Engineer: The target is a bacterial response regulatory domain-containing protein: MSVDGKLKILIVEDDEFLSGMYVTKFTLEGFVVNFAGDGEEGLRKAREVQPHLILLDVLLPKRDGFEVLQELKKDASTRSIPVILLTNLSQESDIKKGRELGAEDYLVKAYNIPSEVVAKVKARLGISMSAPHLPA

The starting nanobody, numbered sequentially along its chain, is: DVQLVESGGGLVQAGGSLRLSCAASGFTFSDTIMYWGRQAPGKGREWVSGILADGSRTAYASSVKGRFTISRDNAKNTLYLQMNNLKPEDTALYYCAKIDPGEKYYTIYWGQGTQVTVSS

Predicted complex (target, then binder):
Amino acid sequence: MSVDGKLKILIVEDDEFLSGMYVTKFTLEGFVVNFAGDGEEGLRKAREVQPHLILLDVLLPKRDGFEVLQELKKDASTRSIPVILLTNLSQESDIKKGRELGAEDYLVKAYNIPSEVVAKVKARLGISMSAPHLPA
Amino acid sequence: DVQLVESGGGLVQAGGSLRLSCAASGFTFSDTIMYWGRQAPGKGREWVSGILADGSRTAYASSVKGRFTISRDNAKNTLYLQMNNLKPEDTALYYCAKIDPGEKYYTIYWGQGTQVTVSS
Repeated sequence: MSVDGKLKILIVEDDEFLSGMYVTKFTLEGFVVNFAGDGEEGLRKAREVQPHLILLDVLLPKRDGFEVLQELKKDASTRSIPVILLTNLSQESDIKKGRELGAEDYLVKAYNIPSEVVAKVKARLGISMSAPHLPA
Repeated sequence: DVQLVESGGGLVQAGGSLRLSCAASGFTFSDTIMYWGRQAPGKGREWVSGILADGSRTAYASSVKGRFTISRDNAKNTLYLQMNNLKPEDTALYYCAKIDPGEKYYTIYWGQGTQVTVSS
């Protein structure tokens, strides 16, 4: 289920600075964190790691986040893993597409500061989970 | 072996300033994204700031933006945090950190920390 009783997050993001910031923030909240820098690695790690939640950018090298999301929801081994999209794409058609492909939530990076993203991930994983609280 | 050693903490009056240093060894500092974190008494650990390996990009928690400045000197393998206009809520153990890409999962290396105490 989890590593040492901790929940696992996979972050799929090609911006090394942003991914490192989120790895740091989630680790400090008590999560075990894995990272993928492109869509193909994201799919492989989702299957290998079996995370409890995936934070997925849409604009990715090799395979974009909509394609990754679609593949995750087609595969019986990963379809139950909640996927939250976190991306700069903000058009209504993109948001609708993410929802239709089965995203749990769609967060536009410009409208969500990192502490808000962490709070939404924690909320999706359950209100009874007590990770150390860190204000942004 | 990775070593991160913080210094520069102390007791300071509200409104004052401190500059923290983090001496790094055991890894290629100039290729490594670095972070500052803090832990206030009785609270969880908080991400404070981060800086890209070449120093060209920085980020700050909203609670410190405009008051704190992260910087680095790659020639000296040293990370800095300039803290201005300190407030009592900034009282915490401050530590620098790097991410260690483990075989399967990422972990954080951090130092032992340096205490900052801001009196009202």

Analyst: All structures and outcomes here are computed predictions, with nothing measured in a lab.

Engineer: The starting binder has no reliable pose, so Gly50 in its CDR2 has no assignable contacts. Estimate whether G50L improves, impairs or maintains binding.

Analyst: It likely impairs binding. The mutant cannot be placed reliably either, so contacts offer no explanation.

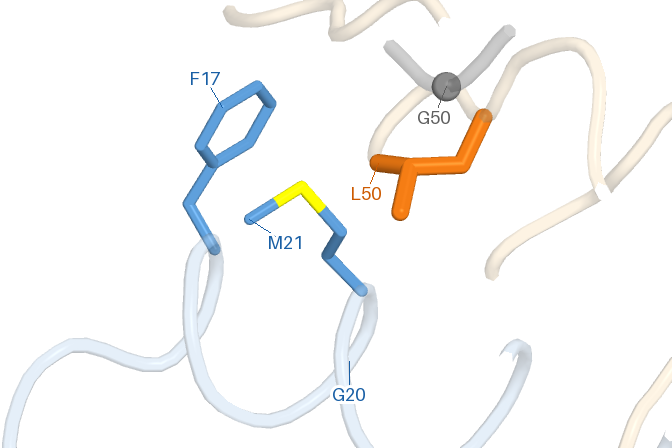
G50L, with the old side chain gray, the new one orange, and target Phe17, Gly20 and Met21 blue. Throughout, dashed lines are the polar contacts of just the one model drawn; the description keeps to bonds found in a majority of the models.

Engineer: The partners of binder Arg57, also in CDR2, are equally uncertain. Does R57F lose or gain affinity relative to the start?

Analyst: It is predicted to lose affinity. The pose stays unresolved, leaving the cause open, and the start remains the running best.

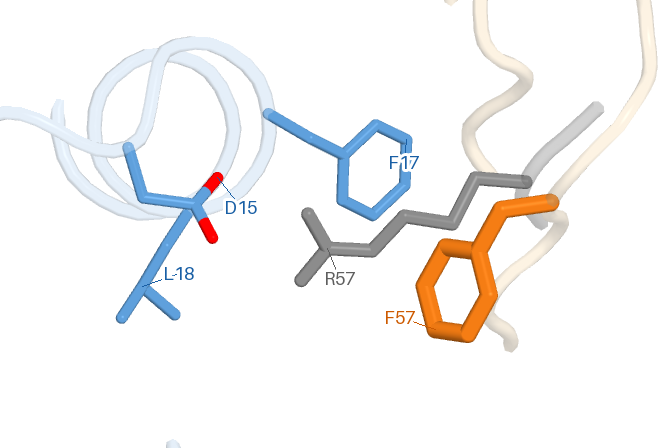
R57F with target Asp15, Phe17 and Leu18.

Engineer: In CDR3, binder Tyr106 likewise has no dependable contacts. Is binding preserved, improved or reduced following Y106A?

Analyst: Greatly improved, in the prediction, so this mutant becomes the running best. A defined pose appears, with a backbone-to-backbone hydrogen bond from Ala106 to Val33 in a target strand. Removing the bulky ring probably lets the two main chains come close enough to pair.

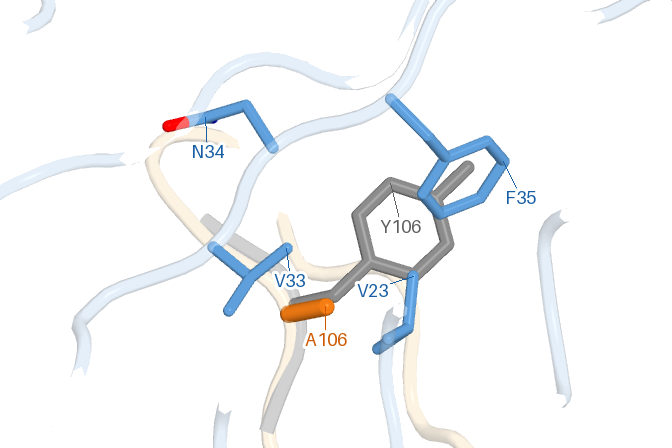
Y106A with target Val23, Val33, Asn34 and Phe35.

Engineer: Binder Ala106 holds that bond, while Leu52 in CDR2 rests against target Phe17. What is the expected effect of L52V with A106R?

Analyst: They are expected to diminish binding. Val52 still meets Phe17, but the pose shifts, and Arg106 lies against target Val23 without the backbone bond. The long arginine may push the chains apart, though neither mutation is isolated here.

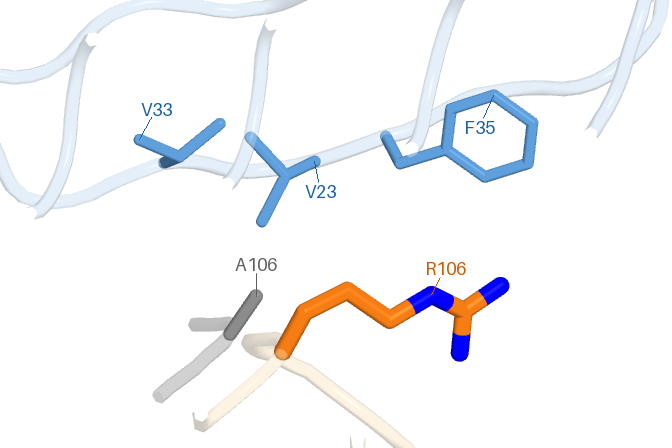
A106R with target Val23, Val33 and Phe35.

Engineer: In the running best, binder Arg57 forms a salt bridge with target Asp15 and leans on Phe17. Does R57T leave binding intact?

Analyst: No, it impairs predicted binding. Thr57 keeps the Phe17 contact but, being short and neutral, cannot form the salt bridge. That suggests the charge pairing matters.

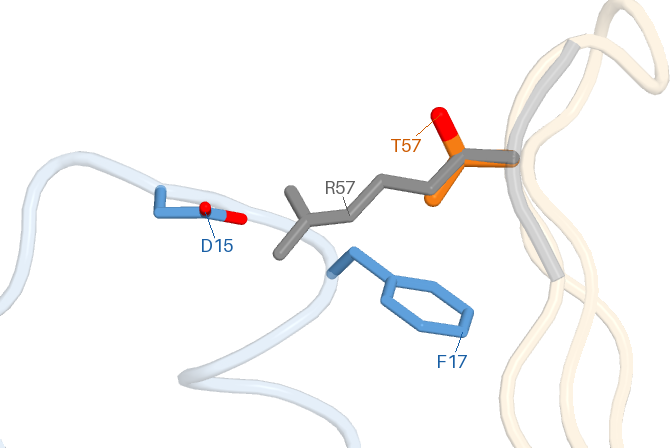
R57T with target Asp15 and Phe17.

Engineer: Binder Ile108 in CDR3 sits against Thr24 and Thr27 on a target helix. Estimate whether I108D improves, impairs or maintains binding.

Analyst: It likely impairs binding. Asp108 retains only Thr27, although binder Ile99 picks up Thr24. A carboxylate is costly to shield from water and probably replaces the nonpolar packing poorly.

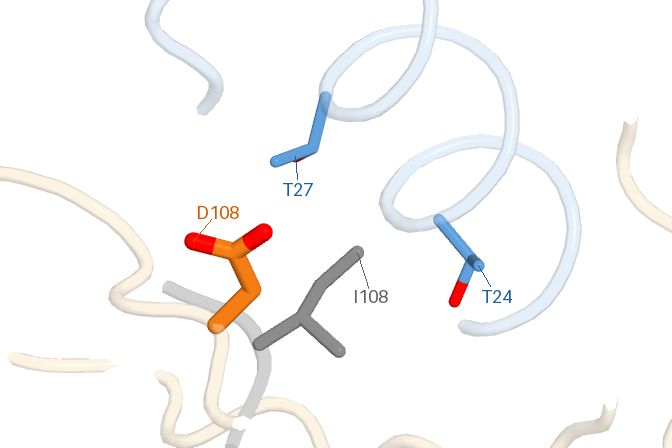
I108D with target Thr24 and Thr27.

Engineer: In CDR3, binder Lys104 hydrogen-bonds through its backbone to target Asn34, and binder Tyr105 touches target Val32. Does the mutant with K104S and Y105L lose or gain affinity?

Analyst: It loses modelled affinity. Ser104 and Leu105 keep those same interactions, so the contacts do not explain the loss, and either mutation could be responsible.

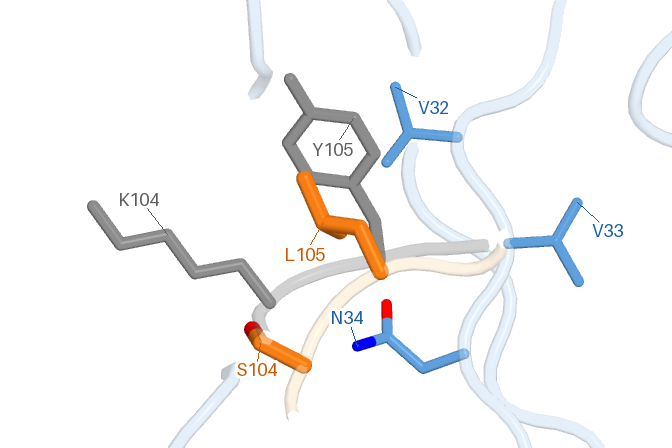
K104S and Y105L with target Val32, Val33 and Asn34.

Engineer: Binder Ile99, in CDR3, covers target Gly20 and Val23. Is binding preserved, improved or reduced following I99L?

Analyst: Preserved, as computed. Leu99 keeps both partners and adds target Thr24, for no clear benefit. The two similarly sized aliphatic side chains seem to serve about equally well. The running best still carries only Y106A.

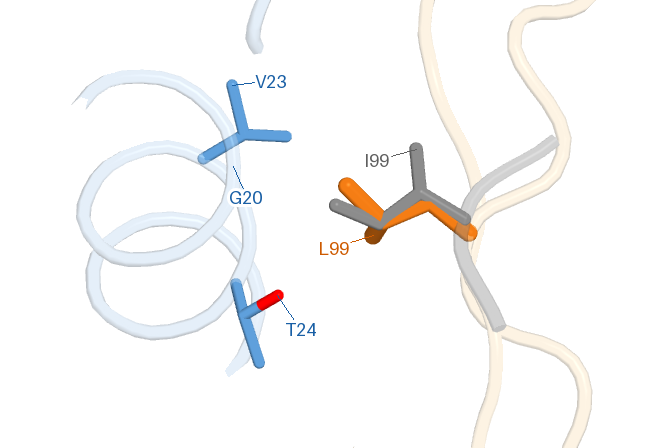
I99L with target Gly20, Val23 and Thr24.

Engineer: In CDR1, binder Ile33 nestles against target Glu16 and Phe17. What is the expected effect of I33Y?

Analyst: It is expected to diminish binding sharply. Tyr33 keeps Phe17 but trades Glu16 for target Gly20. The large ring probably fits this stretch of helix less well than compact isoleucine.

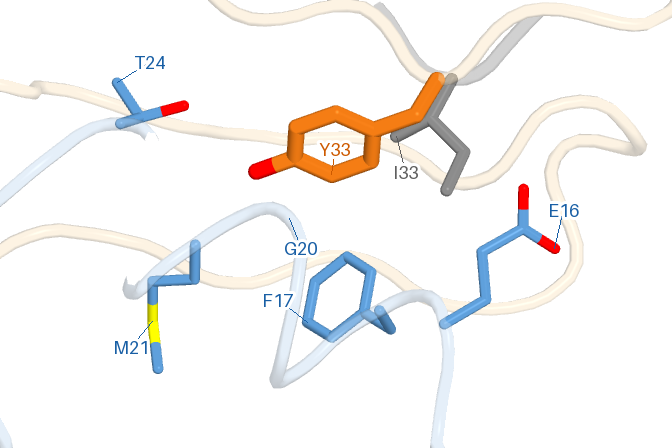
I33Y with target Glu16, Phe17, Gly20, Met21 and Thr24.

Engineer: Binder Arg57 engages target Asp15 and Phe17, and binder Ile108 meets target Thr24 and Thr27. Does R57I with I108T leave binding intact?

Analyst: No, predicted binding is severely impaired, and the binder no longer has a trustworthy placement. Losing both the positive charge and some nonpolar surface could account for it, but their shares cannot be separated.

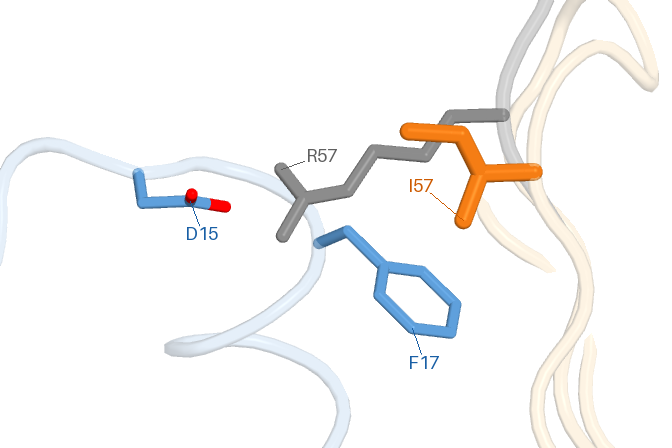
R57I with target Asp15 and Phe17.

Engineer: Binder Ala106 pairs its backbone with target Val33. Estimate whether A106L improves, impairs or maintains binding.

Analyst: It likely impairs binding greatly, even though Leu106 keeps the hydrogen bond and adds contact with target Val23. Designs with tyrosine, arginine or leucine here all trail alanine, which suggests there is little room. An added contact need not mean a better fit.

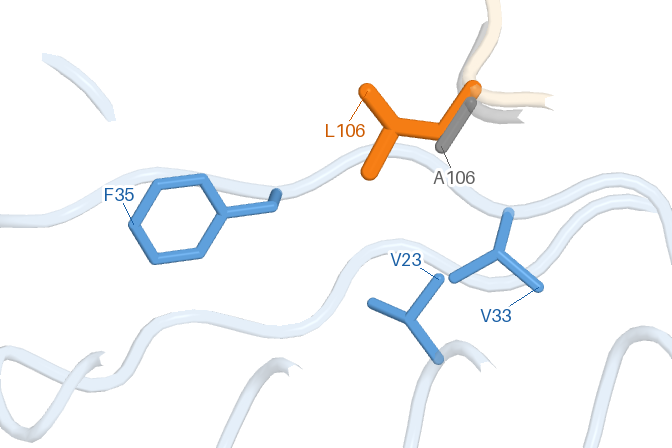
A106L with target Val23, Val33 and Phe35.

Engineer: Return to binder Arg57, on target Asp15 and Phe17, and binder Ile108, on target Thr24 and Thr27. Does R57H with I108V lose or gain affinity relative to the running best?

Analyst: It is predicted to lose affinity. His57 touches Phe17 without the salt bridge, and Val108 reaches only Thr27. Both side chains are shorter, and histidine is mostly neutral, so either lost interaction may contribute.

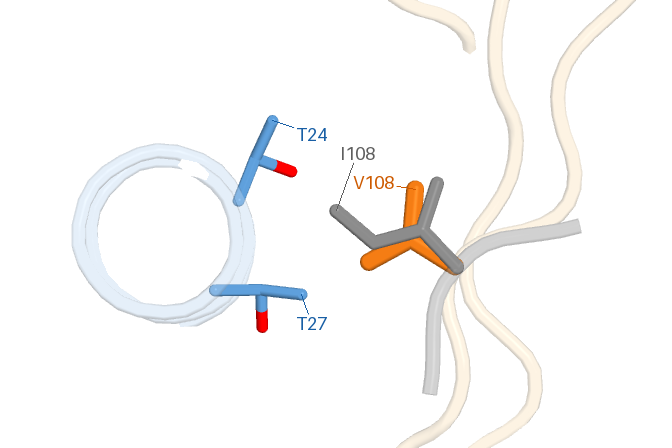
I108V with target Thr24 and Thr27.

Engineer: Now only binder Arg57, the partner of target Asp15 and Phe17, changes. Is binding preserved, improved or reduced following R57H?

Analyst: Greatly reduced, by prediction, and the pose becomes uncertain. Like every other replacement at this position, that fits a need for arginine's charge and reach. The contacts do not explain why R57H fares worse alone than with I108V.

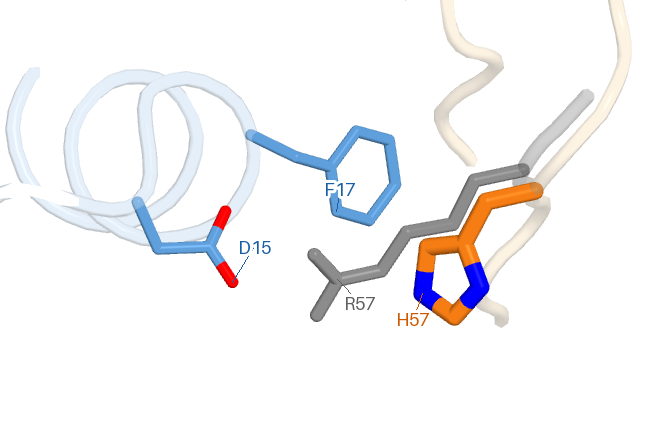
R57H with target Asp15 and Phe17.

Engineer: Binder Pro101 in CDR3 lies against Phe35 on the target strand. What is the expected effect of P101Y?

Analyst: It is expected to enhance binding, and it joins Y106A in the running best. Tyr101 has the same partner, Phe35. Its aromatic ring may offer a broader packing surface, or removing proline may relax the loop; the contacts do not settle which.

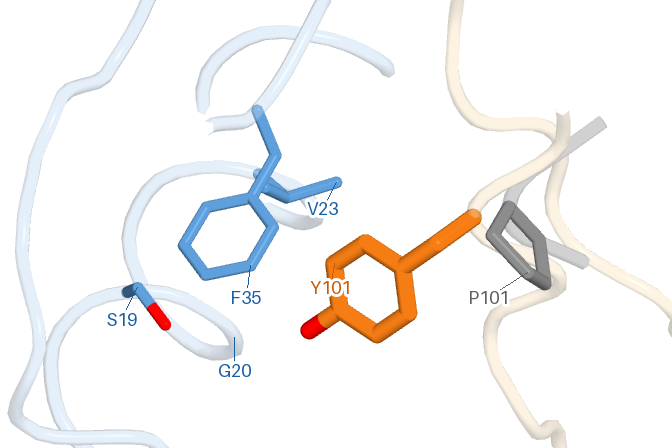
P101Y with target Ser19, Gly20, Val23 and Phe35.

Engineer: Binder Ala53 in CDR2 makes no consistent contact, while binder Ile108 rests on target Thr24 and Thr27. Does A53K with I108L leave binding intact?

Analyst: Yes, and predicted binding improves, so both are carried forward. Lys53 forms a salt bridge with target Glu16, while Leu108 keeps both threonines and extends to target Leu28. The new charge pair, the wider nonpolar packing or both could be responsible.

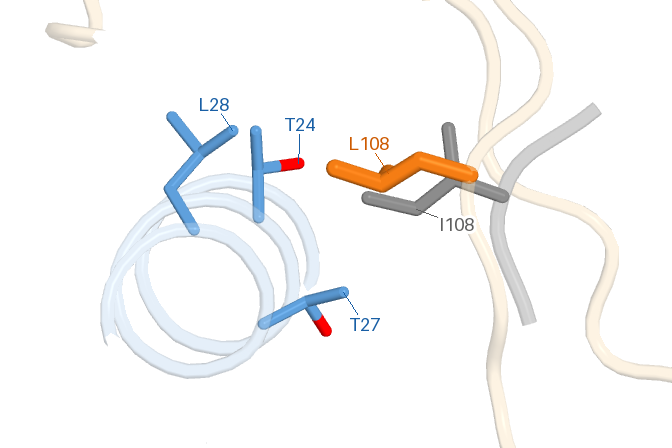
I108L with target Thr24, Thr27 and Leu28.

Engineer: Which design ranks highest overall?

Analyst: The mutant carrying A53K, P101Y, Y106A and I108L ranks far above the start and has a confidently predicted interface. Its sequence is: DVQLVESGGGLVQAGGSLRLSCAASGFTFSDTIMYWGRQAPGKGREWVSGILKDGSRTAYASSVKGRFTISRDNAKNTLYLQMNNLKPEDTALYYCAKIDYGEKYATLYWGQGTQVTVSS

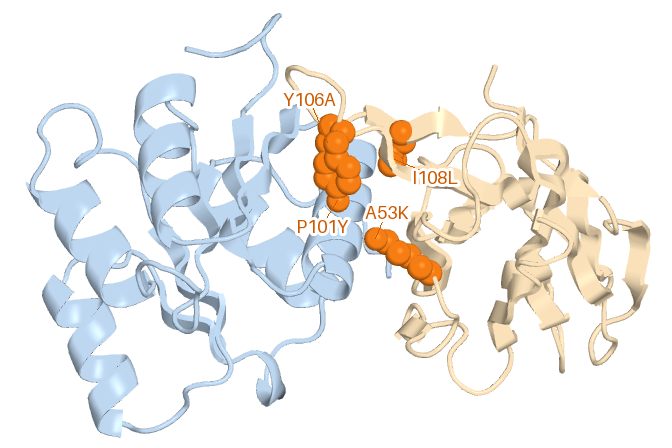
The final complex, with the target pale blue, the binder pale orange and the side chains that differ from the start as orange spheres.

Engineer: What does this target want from a binder?

Analyst: Along the target strand from Val32 to Phe35, the predictions favor a closely fitted CDR3. Above all, they favor a small alanine at binder position 106, whose backbone pairs with target Val33. Binder Tyr101 suits target Phe35, and binder Lys104 and Tyr105 fare better than the serine and leucine pair.

Near the target's acidic residues, they favor long, positive side chains: binder Arg57 for target Asp15, and possibly binder Lys53 for target Glu16. Binder Ile33 and Leu52 supply aliphatic packing around target Phe17.

Along the target helix from Gly20 to Leu28, they favor isoleucine or leucine at binder positions 99 and 108, with Leu108 supported only in combination with Lys53. Binder Tyr35 and the framework residues Arg45, Trp47 and Trp110 also line this helix, though no mutant tests them.

They disfavor bulk at binder position 106, tyrosine at 33, replacing Arg57, and aspartate at 108. Shorter neutral residues at 108 are unsupported, appearing only in double mutants that rank lower.